Target, a eukaryotic glutathione peroxidase: MAAKDAVESKIASGKHVVVFSKSYCPYCSKTKSLLKELGVDFDVYELDTMDEGSDWQAYLGDKTGQRTVPSVFIGGKHIGGNSDLQALHKSGDLKKLLA

Starting design, a 91-residue minibinder: SREDVEFEKDVVRTSVNQLRVTRRLGKQGKISKKKVKKILNDAKDDLNLGLRETNELIGEEPTEELRTIKRQMYETLELVKKVYEEVIINN

Predicted starting complex, target first:
Amino acid sequence: MAAKDAVESKIASGKHVVVFSKSYCPYCSKTKSLLKELGVDFDVYELDTMDEGSDWQAYLGDKTGQRTVPSVFIGGKHIGGNSDLQALHKSGDLKKLLA
Amino acid sequence: SREDVEFEKDVVRTSVNQLRVTRRLGKQGKISKKKVKKILNDAKDDLNLGLRETNELIGEEPTEELRTIKRQMYETLELVKKVYEEVIINN
Repeated sequence: MAAKDAVESKIASGKHVVVFSKSYCPYCSKTKSLLKELGVDFDVYELDTMDEGSDWQAYLGDKTGQRTVPSVFIGGKHIGGNSDLQALHKSGDLKKLLA
Repeated sequence: SREDVEFEKDVVRTSVNQLRVTRRLGKQGKISKKKVKKILNDAKDDLNLGLRETNELIGEEPTEELRTIKRQMYETLELVKKVYEEVIINN
């Protein structure tokens, strides 16, 4: 299960915040912009530029129930997509998760 | 906010433009069927996310502009299906 091992490695061994993204996706751009504005250090994996990207996206769908990008992980836990991240920011809870 | 509304309008506009280009290039054989399928699937995902975002904006402040954007997103999803039929199935 090459996709499973690769994705799990990035989530577990990467930075505290990991974003699975597509480079042309407007909601992915919104997510990355928010994280940059907050000064957050994060890993991004642009699935559209990777030969294995479709396999990773399929695995993420199986793992999380969310096939769409952006798919955001903080501290190894799946946060959701752009709307979920924006909601956490509006509530002030995102700062707590990032601390 | 006004910026959030304009963002959703731009999602529709850019998706329609991308789909028209993809249909043209796909029918001409200038991009592979594999690449067409990827582009169409990504467009479908963007539009479904856009519907969720637009519904949230409508819930905050319903306007005819937002209802028009929502309708246009559904129409663009129908265009995705049409391009798939024309390029993948019938080509």

The site centred on target Y24, in a loop, and the neighbouring helical residues P26 and Y27. Around this patch of rings lay polar and charged target residues, including K22, K30, D48, S54, R67 and T68. All structures and binding effects described here were computed, and none is an experimental measurement.

In the starting design, binder helix 1 laid F7 and V11 against target P26 and Y27, with F7 also reaching target K30. From binder helix 2, D42 formed a salt bridge with target K22 and a hydrogen bond to target Y24, D45 paired with target R67, and L49 and E53 rested against target Y27. All edits were made in the binder.

## Variant 1: Q18L

Q18L came out far ahead of the starting design in the prediction. The glutamine, on helix 1, had made no lasting contact with the target, whereas the leucine lay against target Y24. A nonpolar side chain probably suited this aromatic ring better than an amide did. Elsewhere, the backbone of binder G50 gained a hydrogen bond to target Y27, and binder E8 lost its packing against that ring. This variant became the current lead.

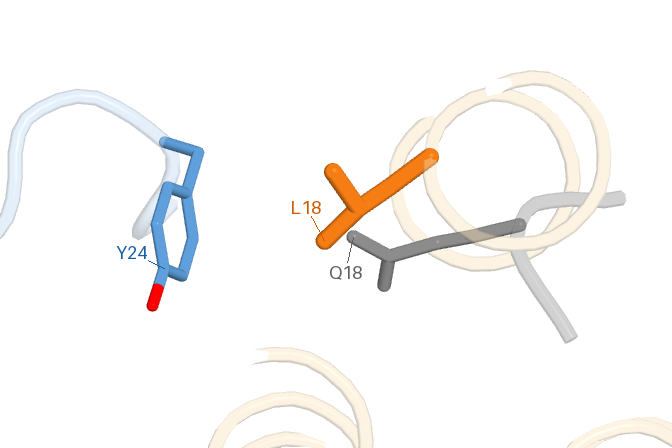
Q18L beside target Y24, with the old side chain in gray, the new one in orange and the target in blue. Each close-up shows one of several predicted models, with close polar atoms joined by dashes; the description keeps to bonds found in a majority of the models.

## Variant 2: L49M and I58L

Together, L49M and I58L on helix 2 put the design ahead in the prediction. In the current lead, L49 touched only target Y27, while the longer methionine also reached target T68. Position 58 stayed off the target with either residue. The extra reach may have helped, but the effects of the two edits could not be separated. Both were carried forward.

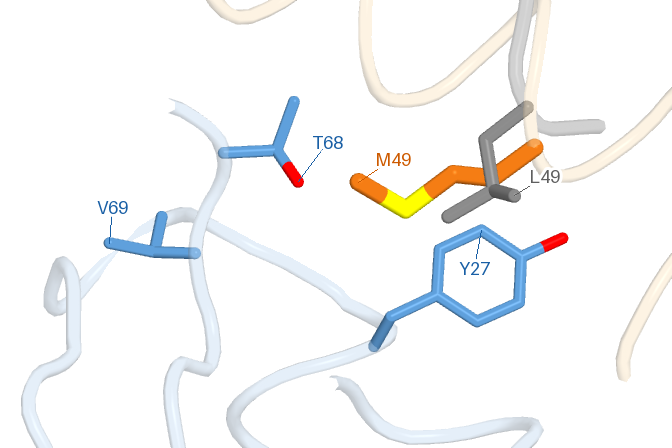
L49M with target Y27, T68 and V69.

## Variant 3: V11F and M49T

The variant carrying V11F and M49T fell far behind in the prediction. Binder V11 had sat against target P26 and Y27, and binder M49 against target Y27 and T68; after the edits, the binder could not be placed reliably. A phenyl ring may have been too large for the valine's space, although a cost from the short, polar threonine could not be excluded. Neither edit was kept.

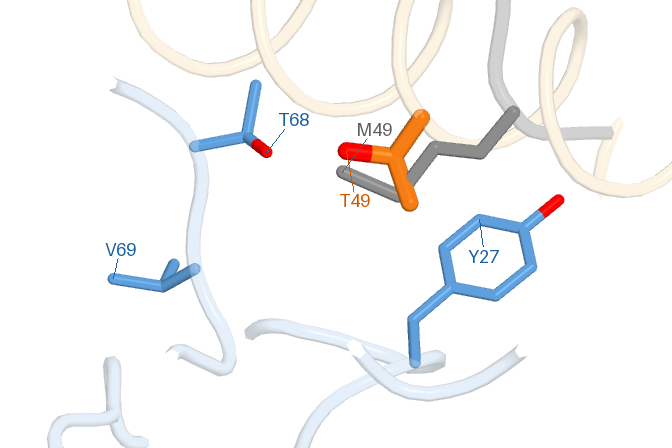
M49T with target Y27, T68 and V69.

## Variant 4: E8V and D42E

With E8V and D42E, the design came out far behind the current lead. Binder E8 had hydrogen-bonded to target Y27, and binder D42 had engaged both K22 and Y24 of the target. The variant had no dependable modelled position, so its contacts were unknown. Glutamate keeps the charge of aspartate, but its extra methylene may have spoiled the fit to those two partners. The share due to E8V remained unresolved, and both edits were dropped.

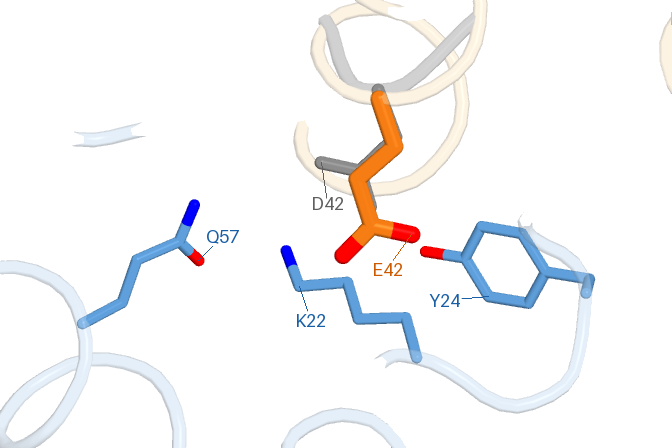
D42E, laid onto the earlier design's pose, with target K22, Y24 and Q57.

## Variant 5: K38D

The charge reversal K38D, on helix 2, came out ahead in the prediction. Both side chains hydrogen-bonded to target S54. In the starting design, however, the lysine had lain close to target K22, so aspartate plausibly relieved a repulsion between positive charges.

Other contacts shifted too. Binder K34 gained a hydrogen bond to target S54, while target Y27 gained packing from binder D46 and a hydrogen bond from binder E53. Binder D4, E8 and D45 lost their links to target K30, Y27 and T68, respectively. K38D was retained.

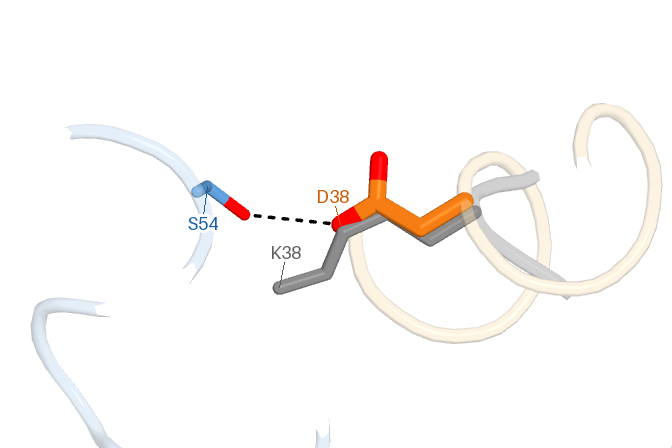
K38D beside target S54.

## Variant 6: L25E and M49I

L25E with M49I finished level with the current lead. Position 25, on helix 1, did not engage the target before or after the edit. Isoleucine met target Y27 as methionine had, and binder D45 regained contact with target T68. Exchanging one nonpolar side chain for another at position 49 seemed to matter little, and the lead was unchanged.

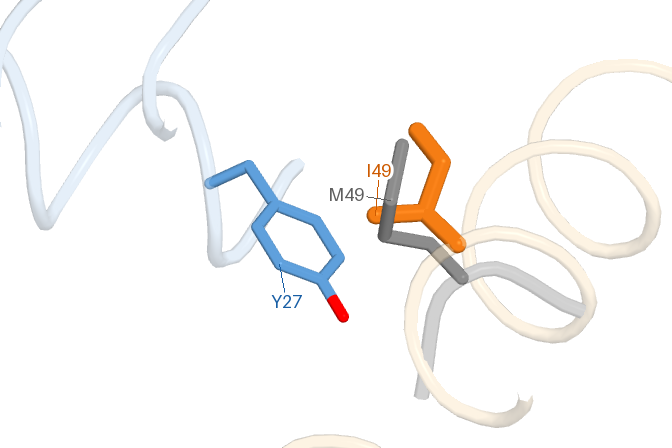
M49I beside target Y27.

## Variant 7: N41Q and M49L

The prediction placed N41Q with M49L ahead. The restored leucine lay against target Y27, like the methionine before it, and neither amide at position 41 of helix 2 held a consistent target contact in this comparison. The contacts therefore did not explain the gain. Both edits entered the current lead.

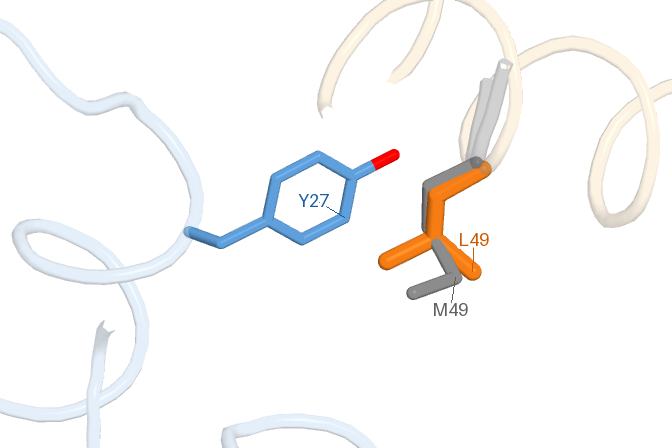
M49L beside target Y27.

## Variant 8: D42N and D46S

Removing two negative charges from helix 2, through D42N and D46S, left the design far behind in the prediction. N42 still touched target Y24 but lost the hydrogen bond to it, along with the salt bridge and packing with target K22. S46 kept the contact with target Y27 and added target P26.

Binder K34 and E53 also lost their contacts, and new salt bridges from binder K35 to target D48 and binder D38 to target K22 did not compensate. As in variant 4, the result suggested a need for aspartate at position 42, although neither variant changed it alone. The edits were discarded.

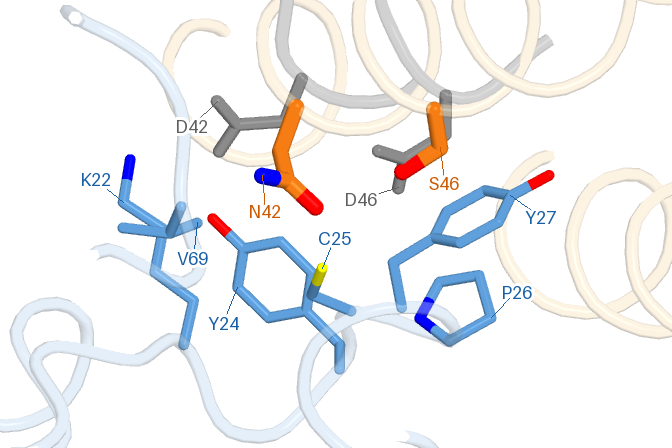
D42N and D46S with target K22, Y24, C25, P26, Y27 and V69.

## Variant 9: T14I and K34Q

T14I and K34Q made no appreciable difference to the prediction. On helix 1, isoleucine rested against target P26 as threonine had. On helix 2, glutamine gave up the lysine's hydrogen bond to target S54. That bond was probably of modest value, unless the two edits offset each other. Neither was adopted.

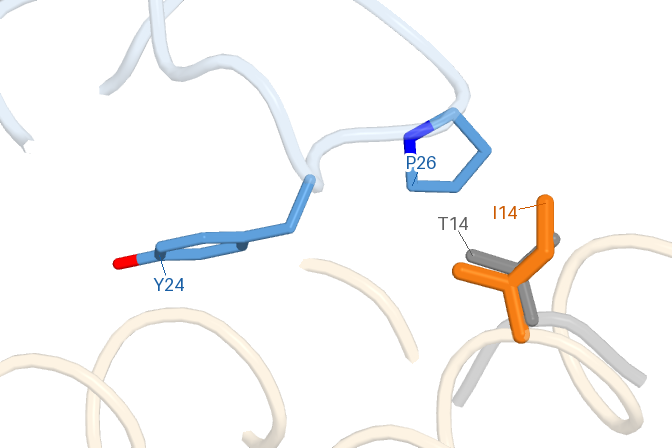
T14I with target Y24 and P26.

## Variant 10: F7V and K35R

The combination of F7V and K35R came out far behind. Binder F7 had spanned target P26, Y27 and K30, but valine no longer reached the proline. R35 preserved the lysine's hydrogen bond to the backbone of target D48. Among other shifts, binder D46 and E53 lost their contacts with target Y27. The missing ring seemed the likelier cause, though this pair alone could not establish that. The current lead stood.

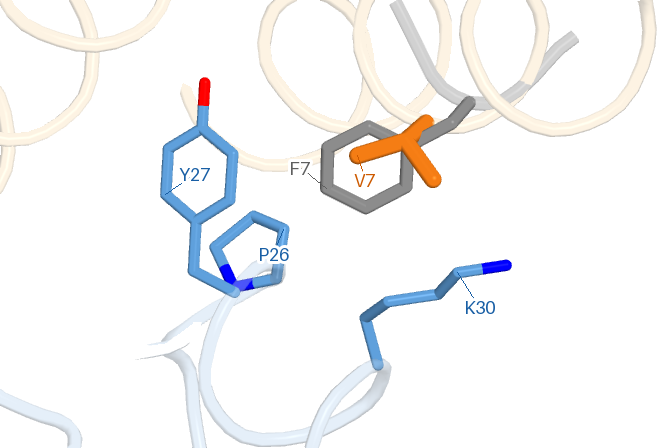
F7V with target P26, Y27 and K30.

## Variant 11: F7V

On its own, F7V also landed far behind in the prediction, so K35R was not needed for a large loss. Valine again touched target Y27 and K30 while missing P26, and target Y27 exchanged its hydrogen bond with binder E53 for one with binder E8. The broad phenyl ring apparently covered this stretch of target helix in a way that a small branched side chain could not. F7 was kept.

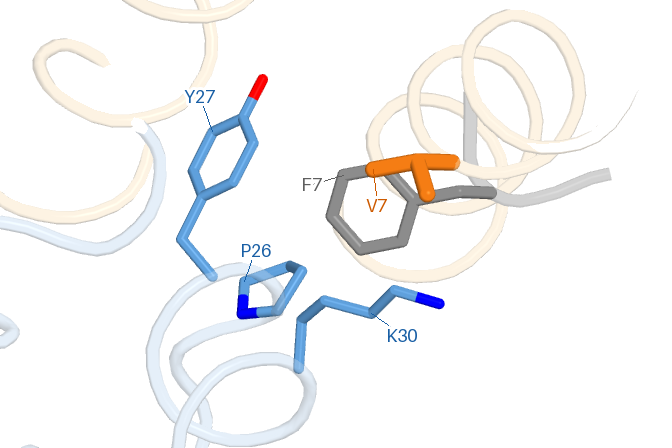
The single edit F7V with target P26, Y27 and K30.

## Variant 12: E8L and S15Y

E8L and S15Y, both on helix 1, moved the design ahead in the prediction. Position 8 only grazed target Y27 with either side chain. S15 had not engaged the target, whereas Y15 lay against both target Y24 and P26. Aromatic rings tend to pack well with tyrosine and proline, which made S15Y the more plausible contributor, although it was not tested alone. Both edits were carried forward.

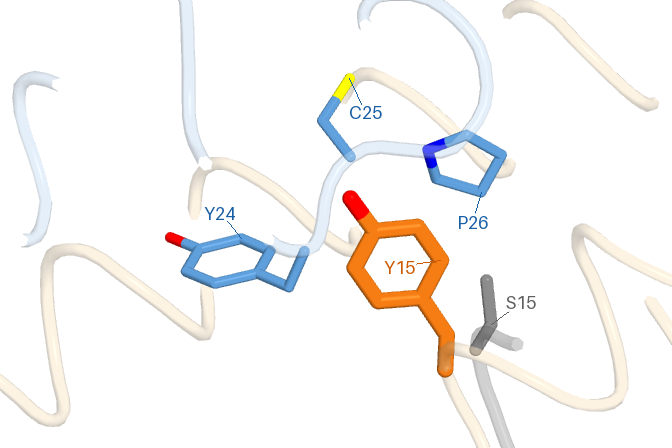
S15Y with target Y24, C25 and P26.

## Variant 13: L49A

Shortening the side chain through L49A left the prediction about even with the current lead. Alanine still touched target Y27, as leucine had, which suggested that bulk at this position added little in this design. The lead retained L49.

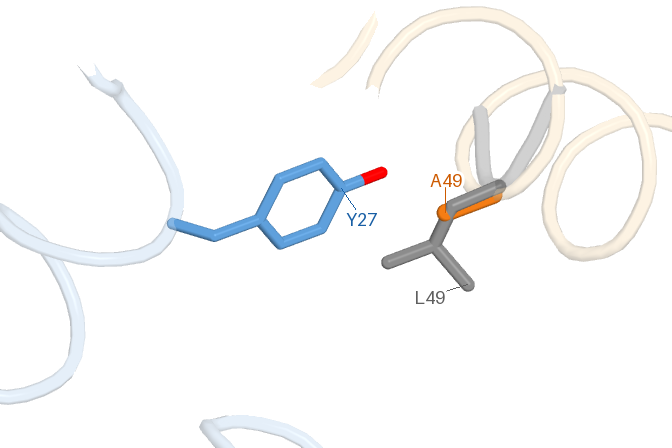
L49A beside target Y27.

## Variant 14: E53W

E53W came out behind in the prediction. The glutamate, on helix 2, had both rested against target Y27 and hydrogen-bonded to it, while tryptophan kept only the packing. A new hydrogen bond from the backbone of binder D46 to the same tyrosine did not make up the difference. A carboxylate was probably a better partner here than an additional ring, and the edit was not kept.

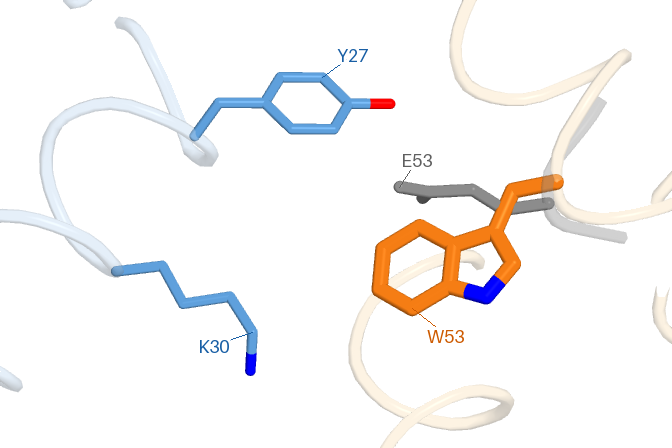
E53W with target Y27 and K30.

## Variant 15: L8I

L8I came out neither ahead nor behind. Leucine had made only glancing contact with target Y27, and isoleucine made none that persisted, consistent with a position at the edge of the interface. L8 stayed in the current lead.

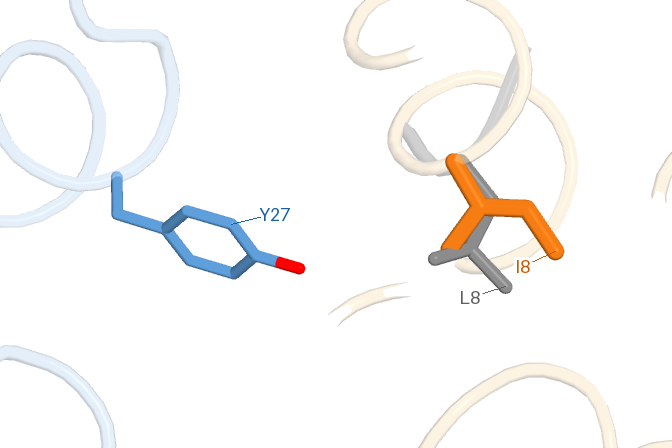
L8I with target Y27.

## Variant 16: F7Y and K34F

The prediction put F7Y with K34F far behind. Y7 kept the contacts with target P26, Y27 and K30 and added hydrogen bonding to the backbone of the first two. F34 leaned against target S54 in place of the lysine's hydrogen bond. Binder D38 switched from target S54 to a salt bridge with target K22, and binder I39 lost contact with target Y24.

Burying a hydroxyl may have cost more than its hydrogen bonds returned, or phenylalanine may have disturbed the polar contacts around target S54. The two explanations could not be distinguished, and both edits were dropped.

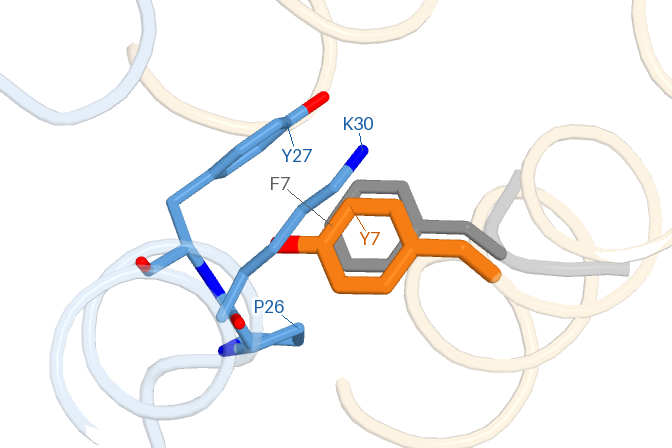
F7Y with target P26, Y27 and K30.

## Variant 17: T14W and L18W

Placing two tryptophans on helix 1, through T14W and L18W, set the design behind in the prediction. W14 kept the threonine's contact with target P26, reached target Y24 and hydrogen-bonded to its backbone. W18 met target Y24 as leucine had. However, binder Y15 lost contact with that tyrosine, and binder Q41 lost the contact it made with target R67 in the current lead. The large rings may have crowded a patch that was already covered. Neither was retained.

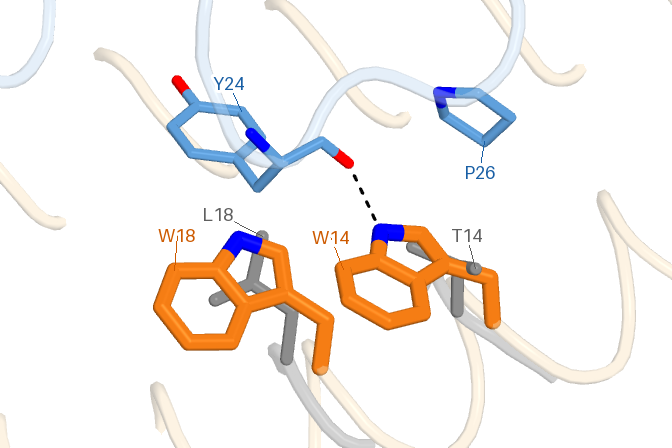
T14W and L18W with target Y24 and P26.

## Variant 18: F7I and E53K

F7I with E53K came out behind the current lead. Isoleucine reached the same target residues as phenylalanine, P26, Y27 and K30, but K53 lost both the hydrogen bond and the packing with target Y27. Binder D10 gained contact with target P26, while binder Y15 and I39 lost theirs with target P26 and Y24, respectively. The setback was smaller than with F7V, perhaps because isoleucine still covered the proline. Either edit could have caused it, and neither was kept.

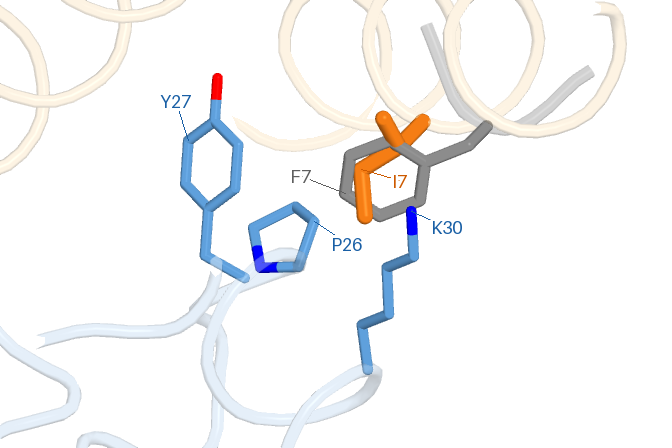
F7I with target P26, Y27 and K30.

## The resulting design and the target's preferences

The best design overall was variant 12, which came out far ahead of the start in the prediction. It carried E8L, S15Y, Q18L, K38D, N41Q and I58L, with position 49 back at its original leucine.

Final sequence: SREDVEFLKDVVRTYVNLLRVTRRLGKQGKISKKKVKDILQDAKDDLNLGLRETNELLGEEPTEELRTIKRQMYETLELVKKVYEEVIINN

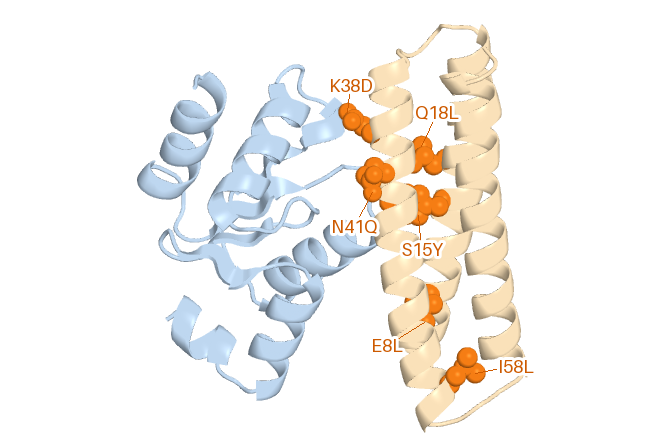
The whole final complex, with the target in pale blue, the binder in pale orange and the side chains that differ from the start as orange spheres.

The predictions favored a binder that covered target Y24, P26 and Y27 with a largely nonpolar face of helix 1. Single edits gave the clearest support to phenylalanine at binder position 7 and leucine at 18. Paired edits pointed to a small residue such as valine at 11 and a tyrosine at 15.

On helix 2, the predictions favored well-placed acidic side chains: aspartate at 38 near target K22 and S54, glutamate at 53 to hydrogen-bond with target Y27 and, on the evidence of paired edits, aspartate at 42 to join target K22 and Y24. Binder positions 8, 14 and 49 were more tolerant, accepting aliphatic replacements with little predicted change.

The changes to avoid were a small side chain at binder position 7, a positive charge near target K22, and replacement of the carboxylates at 42 or 53. Variants with tyrosine at 7, phenylalanine at 11 or 34, or tryptophan at 14 and 18 also fell behind, though each of these came as part of a pair. Added bulk or hydrogen bonds did not by themselves improve predicted binding, and seemed least useful where the target's rings were already covered.